# A minibinder against a nickel insertion protein

The starting design was a 70-residue minibinder set against a mostly loop-built surface of the pyridinium-3,5-bisthiocarboxylic acid mononucleotide nickel insertion protein from Eubacteriales. All structures and binding outcomes here were computed, and none was measured.

Target sequence, possibly one domain of the protein: MKSLYLECNMGVAGDMLCASLLDTLNEKDKEYIINKLNTLLCDVTVSLNTTTKSGIRASKFDVTIKESGHTHTSISEIYKIIDGFDIPQKVKENTKAVYKLIAEAESKVHGTTVADVHLHEVGAKDAIIDITACCLLIDYLQIDKIVCSPIATGFGKVKTAHGIMPVPAPATAELLSSIPCFTGDIKGELTTPTGVALVKFFANEFSASNGEYEKVGYGAGTKNFEKPNIIRTFIKESDTDTVFELRCQIDDMTGEELGYALNKMLALGAKDAYIKPIVMKKSRPAFEFTVICSPADKDELTRQMFKHTTTLGIRQIECVRAILDREIYEKNGVRIKRSHGYGTQTEKIEFDDIVKIAEEKDISVFEARKMIEK

Starting binder sequence: MSKKEKYFKALLDLLKQKRKEGEAELTLPFIGNADEKYLNEFKEYVEKNGFDPEELEGGKFRVPLKEKKN

Predicted complex (target, then binder):
Amino acid sequence: MKSLYLECNMGVAGDMLCASLLDTLNEKDKEYIINKLNTLLCDVTVSLNTTTKSGIRASKFDVTIKESGHTHTSISEIYKIIDGFDIPQKVKENTKAVYKLIAEAESKVHGTTVADVHLHEVGAKDAIIDITACCLLIDYLQIDKIVCSPIATGFGKVKTAHGIMPVPAPATAELLSSIPCFTGDIKGELTTPTGVALVKFFANEFSASNGEYEKVGYGAGTKNFEKPNIIRTFIKESDTDTVFELRCQIDDMTGEELGYALNKMLALGAKDAYIKPIVMKKSRPAFEFTVICSPADKDELTRQMFKHTTTLGIRQIECVRAILDREIYEKNGVRIKRSHGYGTQTEKIEFDDIVKIAEEKDISVFEARKMIEK
Amino acid sequence: MSKKEKYFKALLDLLKQKRKEGEAELTLPFIGNADEKYLNEFKEYVEKNGFDPEELEGGKFRVPLKEKKN
Repeated sequence: MKSLYLECNMGVAGDMLCASLLDTLNEKDKEYIINKLNTLLCDVTVSLNTTTKSGIRASKFDVTIKESGHTHTSISEIYKIIDGFDIPQKVKENTKAVYKLIAEAESKVHGTTVADVHLHEVGAKDAIIDITACCLLIDYLQIDKIVCSPIATGFGKVKTAHGIMPVPAPATAELLSSIPCFTGDIKGELTTPTGVALVKFFANEFSASNGEYEKVGYGAGTKNFEKPNIIRTFIKESDTDTVFELRCQIDDMTGEELGYALNKMLALGAKDAYIKPIVMKKSRPAFEFTVICSPADKDELTRQMFKHTTTLGIRQIECVRAILDREIYEKNGVRIKRSHGYGTQTEKIEFDDIVKIAEEKDISVFEARKMIEK
Repeated sequence: MSKKEKYFKALLDLLKQKRKEGEAELTLPFIGNADEKYLNEFKEYVEKNGFDPEELEGGKFRVPLKEKKN
């Protein structure tokens, strides 16, 4: 199980979080992510640079807009932009969900509906990239659990599209509801609406202390303060593996509808999903629809199960798994999965590589396997 | 633990951490819909754990962190 700890002692902003997550990657993976991000919007350039904040080396995530074309964007326009991105469906849905949190906060502050609210600063192209990048990075890192520290807000005043406002700004304050936070001793806006919306969406729990960790990333903000304007992110892999089983019983969907829902859950990041025929009370034939997911995906996949099935209730069952340690290596052009632990050791050829050969040569997977194994 | 208990625990652990780090005080804004009963429960919780929170206007707390000895 891979866990992420967010240390927000100097607040959190979308760009700071992006930088800290990128700072945990090797150079090859950093380059891959930055190149992907540079394909999303044609008038936007994304870069990752090294900087120093009060003597501490950190990464700085920079988004440069060549031409500022729009300053007021509705939630539906932002969803359309995100849907056009060449990124996994799960990342698209997460990015839209983060925006929904922001829009709900803004609509409440201004006394309007989510559909009619105008997303001034967070509708800008750099904000869209910051939020999308955070969602992409969390997916890319395969994070199973996210813990966040209490969040520093800062104090004083900040200039917004609606004038000079107290820190935290009204939308940030609305999003901070039920999030442990403290003012701190720094004058200025330490936490932004994008930063807190990302935390609110992703954090599974809040804790003032971090446990053991294997990697740490440093992300710098743009402003300079008396203390280093950085966020730290910590990554730990645990031998303990925890998953959730999300279960419901359905007696009023067709096999085609159930198959669509199952495939949708897999595309949205479920570890697995399956359907079992059952007999319910009053001898009614039905199906049990089960989704297996990480703790990090539990809330979102629960929401998606309500969207794509007719169920009115979902059981959420916490399960601890015993799993083998796994590594992948390449031999003779195919990937081999080596597994070990609990007194066992096995090797298997990646099935997708067998399928690739079978399709290339127009033969069965049984014949392709024989060719690889001799 | 309930959502409230987890929230109170996270703030208490923060107070303990900042005290250990030698900070003089911490300000805790309760932004949102916290009511007087909720705030009183937090105050009692923190007091039982060795802090002396001062309630400020708007449901905020100022918490001195220096341990009082005798």

The binder met the target with its first helix and first strand. On the helix, Tyr7 lay across the target's Ser178, Ile179 and Pro180. Binder Ala10 and Leu11 also touched that proline, and Ala10 reached target Phe206. Binder Leu14 rested against target Pro150 and Phe182, and binder Lys18, Leu26, Leu28 and Pro29 gathered around the same phenylalanine. The strand made a backbone hydrogen bond from Thr27 to target Thr183, while Glu23, in the preceding loop, formed a salt bridge with target Lys227.

Each variant was made from the best design so far, called the parent, and judged against it.

## The helix and strand around target Pro180 and Phe182

Predicted binding after D13A/L14F/E23Y was far worse than the parent's. In the parent, Asp13 had grazed target Ala208, Leu14 had covered target Pro150 and Phe182, and Glu23 had supplied the salt bridge. The variant could not be placed reliably on the target, so there were no new contacts to explain the loss, and no single change could be blamed.

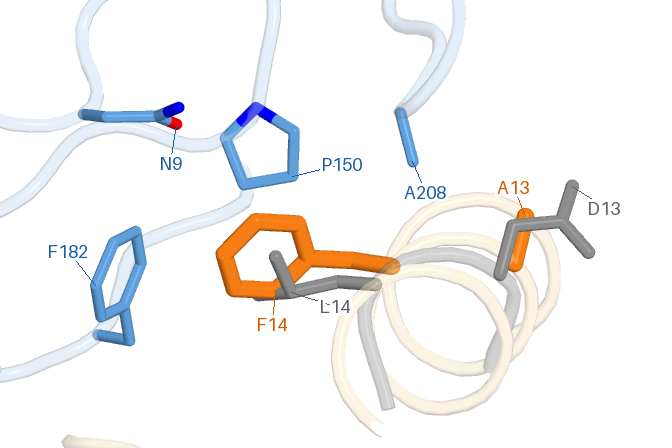
L14F and D13A near target Asn9, Pro150, Phe182 and Ala208, with old side chains in gray, new ones in orange and target residues in blue. Throughout, dashed lines are the polar contacts of just the one model drawn; some don't hold up in repeat predictions, and the text doesn't count them.

T27S was predicted to be a neutral change, and the parent was kept. Serine preserved the strand's backbone hydrogen bond to target Thr183 but lost threonine's packing against that residue. This suggested that the extra methyl group contributed little.

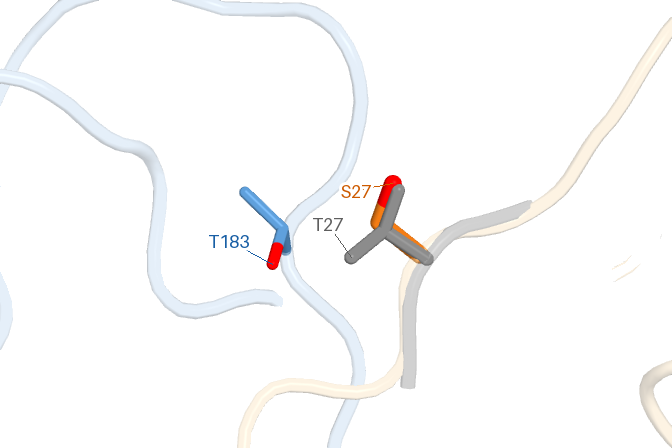
T27S beside target Thr183.

The modelled effect of Y7H/Q17F/E23D on binding was also neutral, and it was not adopted. On the binder's helix, His7 kept tyrosine's contacts, and Phe17 lay against target Ala208 and Ser209, where glutamine had only brushed Ala208. Binder Asp23 lost the salt bridge. Elsewhere, binder Lys3 gained a contact with target Ser178, and binder Ala10 lost its contact with target Phe206. Gains and losses may have cancelled.

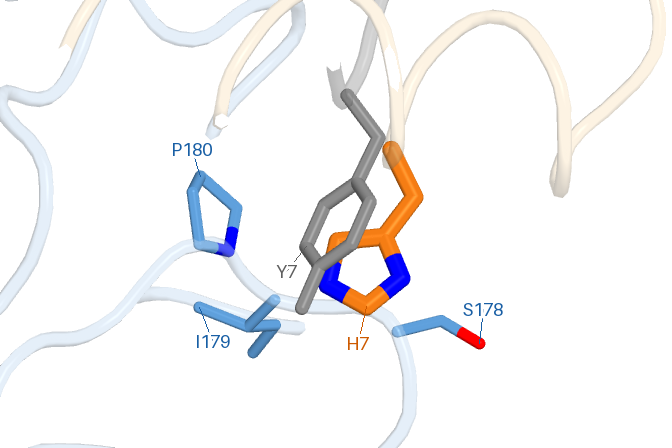
Y7H against target Ser178, Ile179 and Pro180.

For D13E/L14P/L26R, the computed result was a large loss of binding relative to the parent. No dependable bound structure emerged. Binder Leu14 and Leu26 had both contacted target Phe182, whereas Asp13 was peripheral. Proline tends to disrupt a helix, and arginine would bring charge to a nonpolar contact, so either could have done the damage.

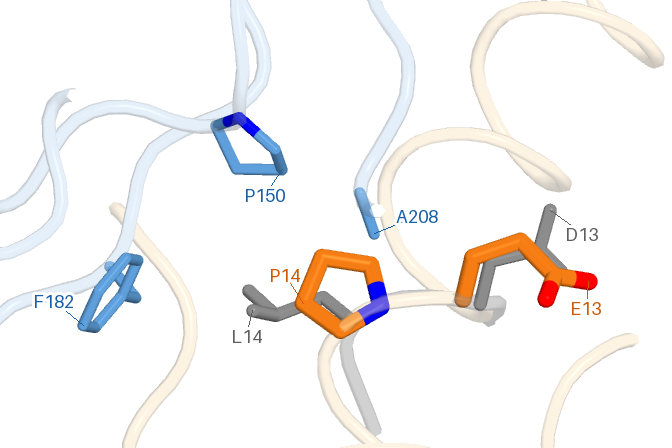
L14P and D13E laid onto the parent's pose, near target Pro150, Phe182 and Ala208.

With A10L/L26K, binding was expected to be far weaker than the parent's. Again the binder found no convincing position. Leucine may have been too bulky for the space binder Ala10 occupied by target Pro180 and Phe206, or lysine may have been a poor replacement for binder Leu26 against target Phe182.

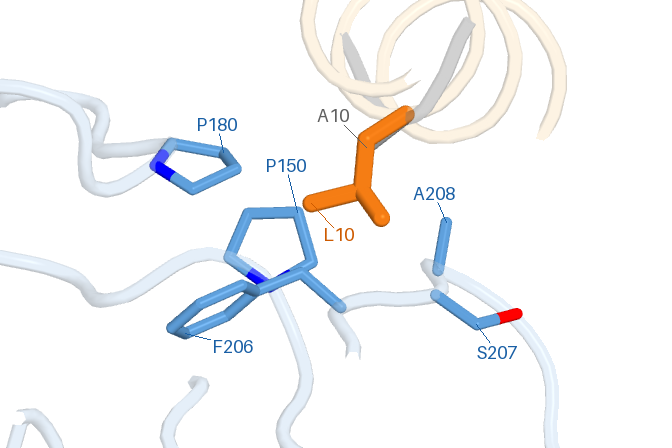
A10L superposed on the parent's pose, among target Pro150, Pro180, Phe206, Ser207 and Ala208.

P29K/K66E was predicted to give a much worse binder. The parent's Pro29 had rested on target Cys181 and Phe182, while its Lys66 sat in a loop without lasting target contact. That made the new charge on the strand the likelier cause, although the variant yielded no trustworthy complex to inspect.

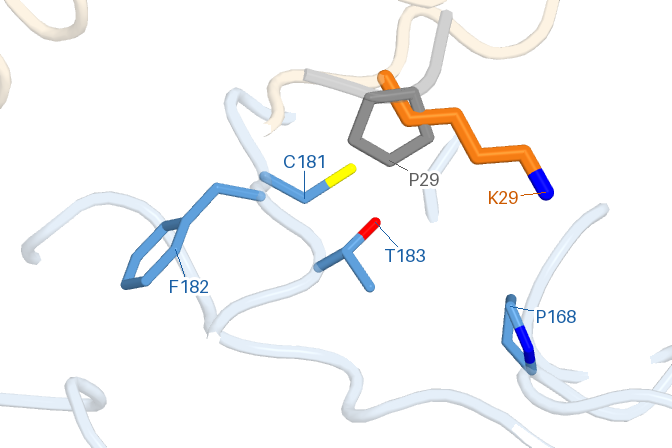
P29K near target Pro168, Cys181, Phe182 and Thr183.

## The connecting loop and the leucines near target Phe182

The effect of E23Q alone was a reduction in predicted binding. Binder Glu23 had paired with target Lys227 while lying near the like charge of target Asp185, and neutral glutamine held no steady contact at all. In this parent, the attraction apparently outweighed the repulsion. The earlier Asp23 variant had lost the same bridge at no net cost, perhaps because its other changes compensated.

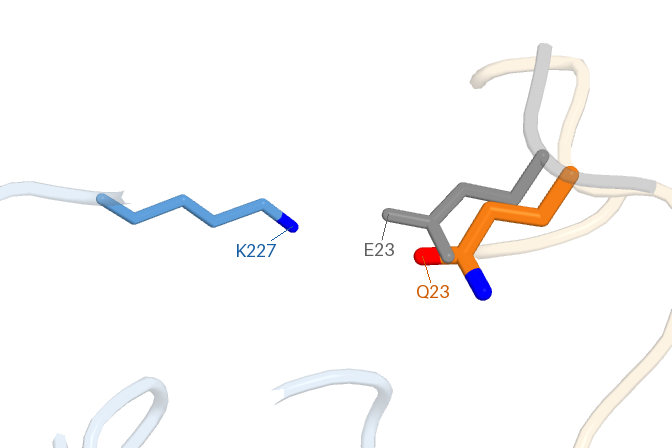
E23Q beside target Lys227.

For L14M/E23Q/L28I, modelled binding showed a loss against the parent. Binder Met14 kept leucine's contacts with target Pro150 and Phe182, but Gln23 again gave up the salt bridge. On the strand, Ile28 lost leucine's contact with target Phe182 and only skimmed target Cys181. Since E23Q was unfavorable by itself, the part played by the other changes remained unclear.

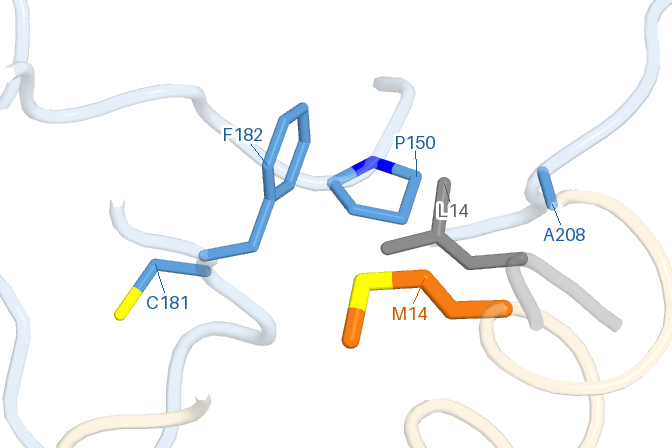
L14M among target Pro150, Cys181, Phe182 and Ala208.

After K3F/L26S, predicted binding fell far below that of the parent, which was still the starting design. The variant had no reliable placement. Binder Lys3 had made no steady contact, so suspicion fell on the small, polar serine that replaced Leu26 beside target Phe182. Arginine, lysine and serine at this binder position had all accompanied large losses. That pointed to a need for a hydrophobic side chain, though none was tested alone.

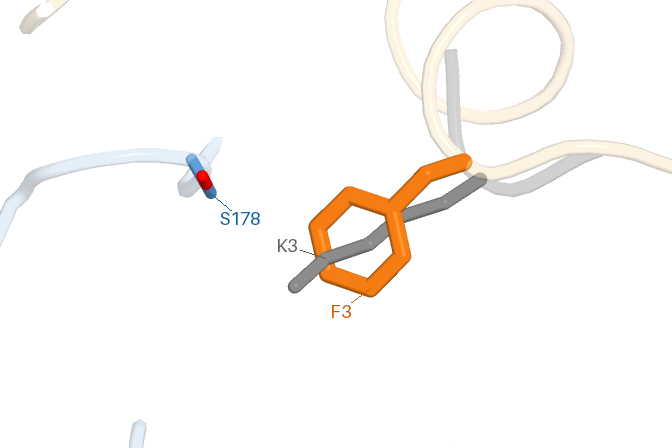
K3F overlaid on the parent's pose, beside target Ser178.

## The strand's end and the patch around target Cys181

P29I/I31F was predicted to give a better binder, and it became the parent. Unlike proline, isoleucine has a backbone NH to donate, and binder Ile29 formed a new backbone hydrogen bond with target Cys181 while contacting Cys181 and Thr183. In the following loop, where Ile31 had made no lasting contact, Phe31 settled against target Pro168, Ala173, Leu176 and Cys181. Binder Lys18 and Leu28 lost touch with target Phe182. The longer backbone pairing and the newly covered nonpolar patch probably outweighed this, but the credit could not be divided between the two changes.

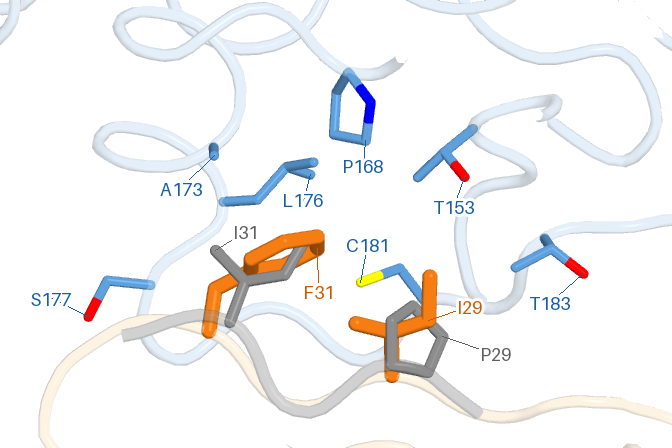
I31F and P29I with target Thr153, Pro168, Ala173, Leu176, Cys181 and Thr183.

Judged against this new parent, the effect of Y7E/F31Q was a large reduction in computed binding. Binder Glu7 still touched target Ser178 and Pro180 but no longer Ile179. Binder Gln31 kept target Ala173 and Leu176 while losing Pro168 and Cys181. Both changes replaced an aromatic ring with a polar group on a largely nonpolar surface, where shedding water probably brought little return.

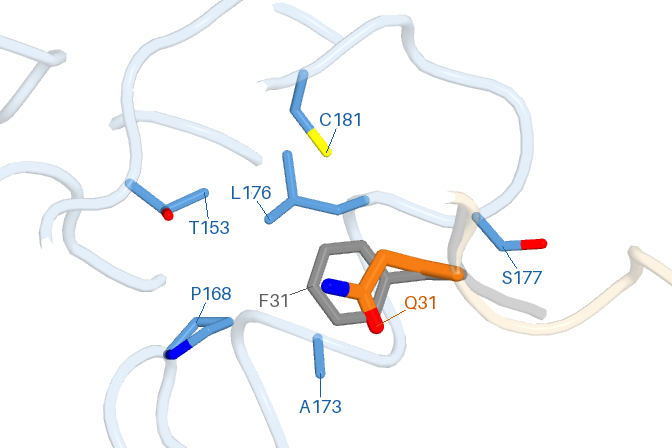
F31Q facing target Pro168, Ala173, Leu176 and Cys181.

## The helix face from target Ser178 to Ala208

For Y7F/L11P, the predicted result was a loss of binding relative to the parent. Binder Phe7 reproduced tyrosine's contacts, and Pro11 still touched target Pro180, as leucine had. Binder Glu23 also came close to the like charge of target Asp185. The largely unchanged contacts explained little, though distortion of the helix by proline was a plausible cause.

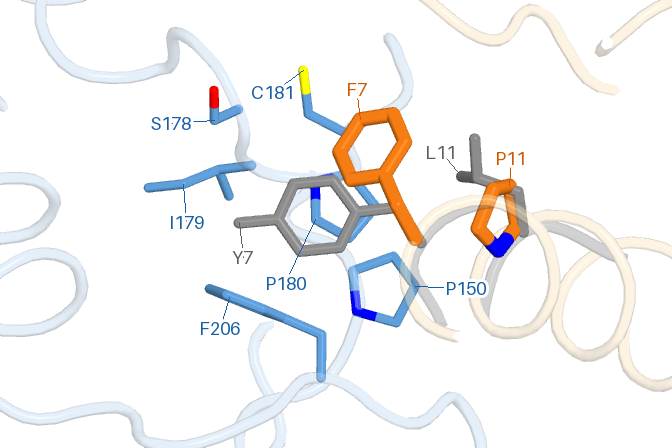
Y7F and L11P near target Ser178, Ile179, Pro180 and Phe206.

Modelled binding after Y7I was better than the parent's, and the change was carried forward. Binder Ile7 touched target Ser178 and Pro180 and gave up Ile179, so the contacts alone did not account for the gain. Glutamate had touched the same residues in a variant that fared much worse, but that variant also lacked Phe31. A compact nonpolar side chain may simply have fitted this spot better than tyrosine.

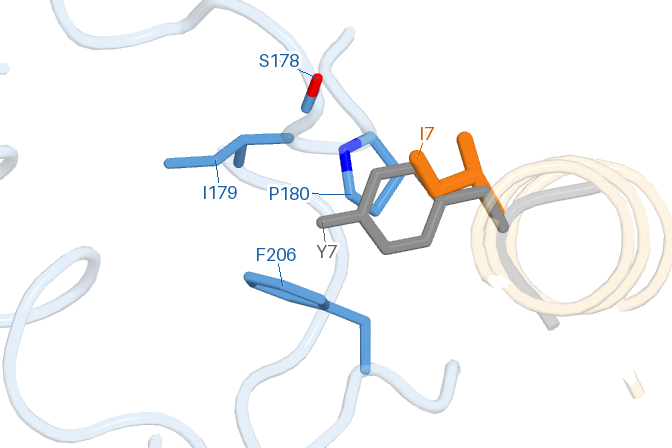
Y7I beside target Ser178, Ile179, Pro180 and Phe206.

A10V/L14F/G59K was expected to give a better binder, and all three changes passed into the parent. Binder Val10 kept alanine's contacts with target Pro180 and Phe206 and added Pro150 and Ser207. Binder Phe14 retained target Pro150 and Phe182 and extended to Ala208, and binder Phe31 picked up target Thr153. Lys59, in a binder loop, made no steady contact, just as glycine had made none.

Fuller hydrophobic packing along the helix was the likeliest explanation, although no change was isolated. L14F had also been part of the heavy loss with D13A/E23Y, which suggested that its companions or its setting had mattered there.

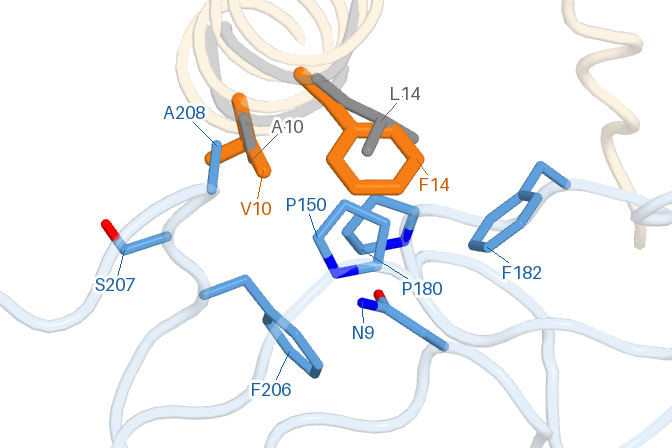
A10V and L14F against target Pro150, Pro180, Phe182, Phe206, Ser207 and Ala208.

## The helix tip and the loop facing target Ala173

The effect of K3P/F31L/G32R on predicted binding was a reduction, and the parent stayed. Binder Pro3 lost the contact that Lys3 made with target Ser178 in this parent. Binder Leu31 held most of phenylalanine's patch but did not reach target Thr153. Where binder Gly32 had only brushed target Ser177, Arg32 lay against target Glu174 and formed a salt bridge with it. The new charge pair apparently could not make up for the lost packing, or perhaps for the loss of glycine's backbone freedom.

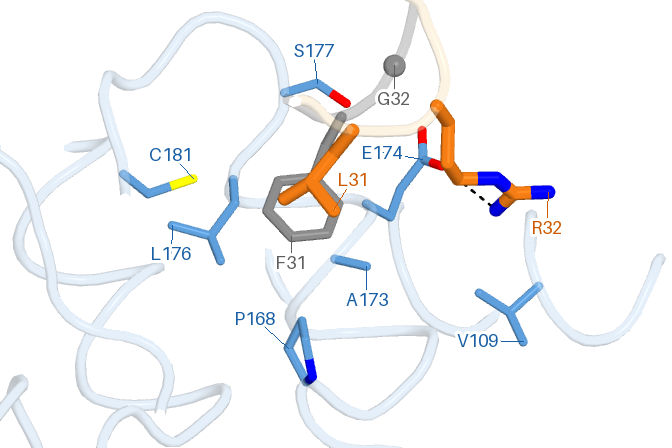
F31L and G32R near target Pro168, Ala173, Glu174, Leu176, Ser177 and Cys181.

## The interface as a whole

The best design carried Y7I/A10V/L14F/P29I/I31F/G59K. It was predicted to bind far better than the starting design, and its interface was modelled with confidence.

Final binder sequence: MSKKEKIFKVLLDFLKQKRKEGEAELTLIFFGNADEKYLNEFKEYVEKNGFDPEELEGKKFRVPLKEKKN

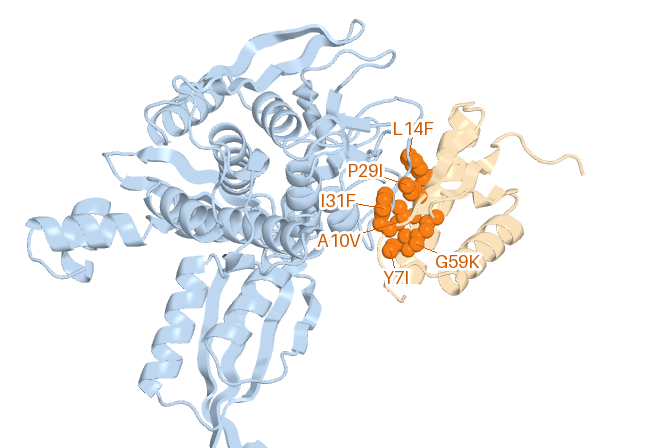
The final complex, with the target in pale blue, the binder in pale orange and the side chains that differ from the start as orange spheres.

The predictions favored a hydrophobic helix face beside a strand paired with the target's backbone. On the binder's helix, this meant aliphatic Ile7, Val10 and Leu11 around target Pro180, and a large nonpolar side chain, Phe14, over target Pro150 and Phe182. On the strand, it meant keeping Leu26 against target Phe182, with backbone hydrogen bonds from binder positions 27 and 29 to target Thr183 and Cys181. Threonine or serine served at position 27, and isoleucine at 29. In the binder's next loop, aromatic Phe31 covered the patch around target Pro168, Ala173 and Leu176.

The predictions disfavored variants with proline in the binder's first helix, or with charged or polar side chains at binder positions 26, 29 and 31, though this evidence came from combined changes. Neutralizing binder Glu23 was unfavorable in the starting design, but its salt bridge was not among the final contacts, which consisted of packing and backbone hydrogen bonds.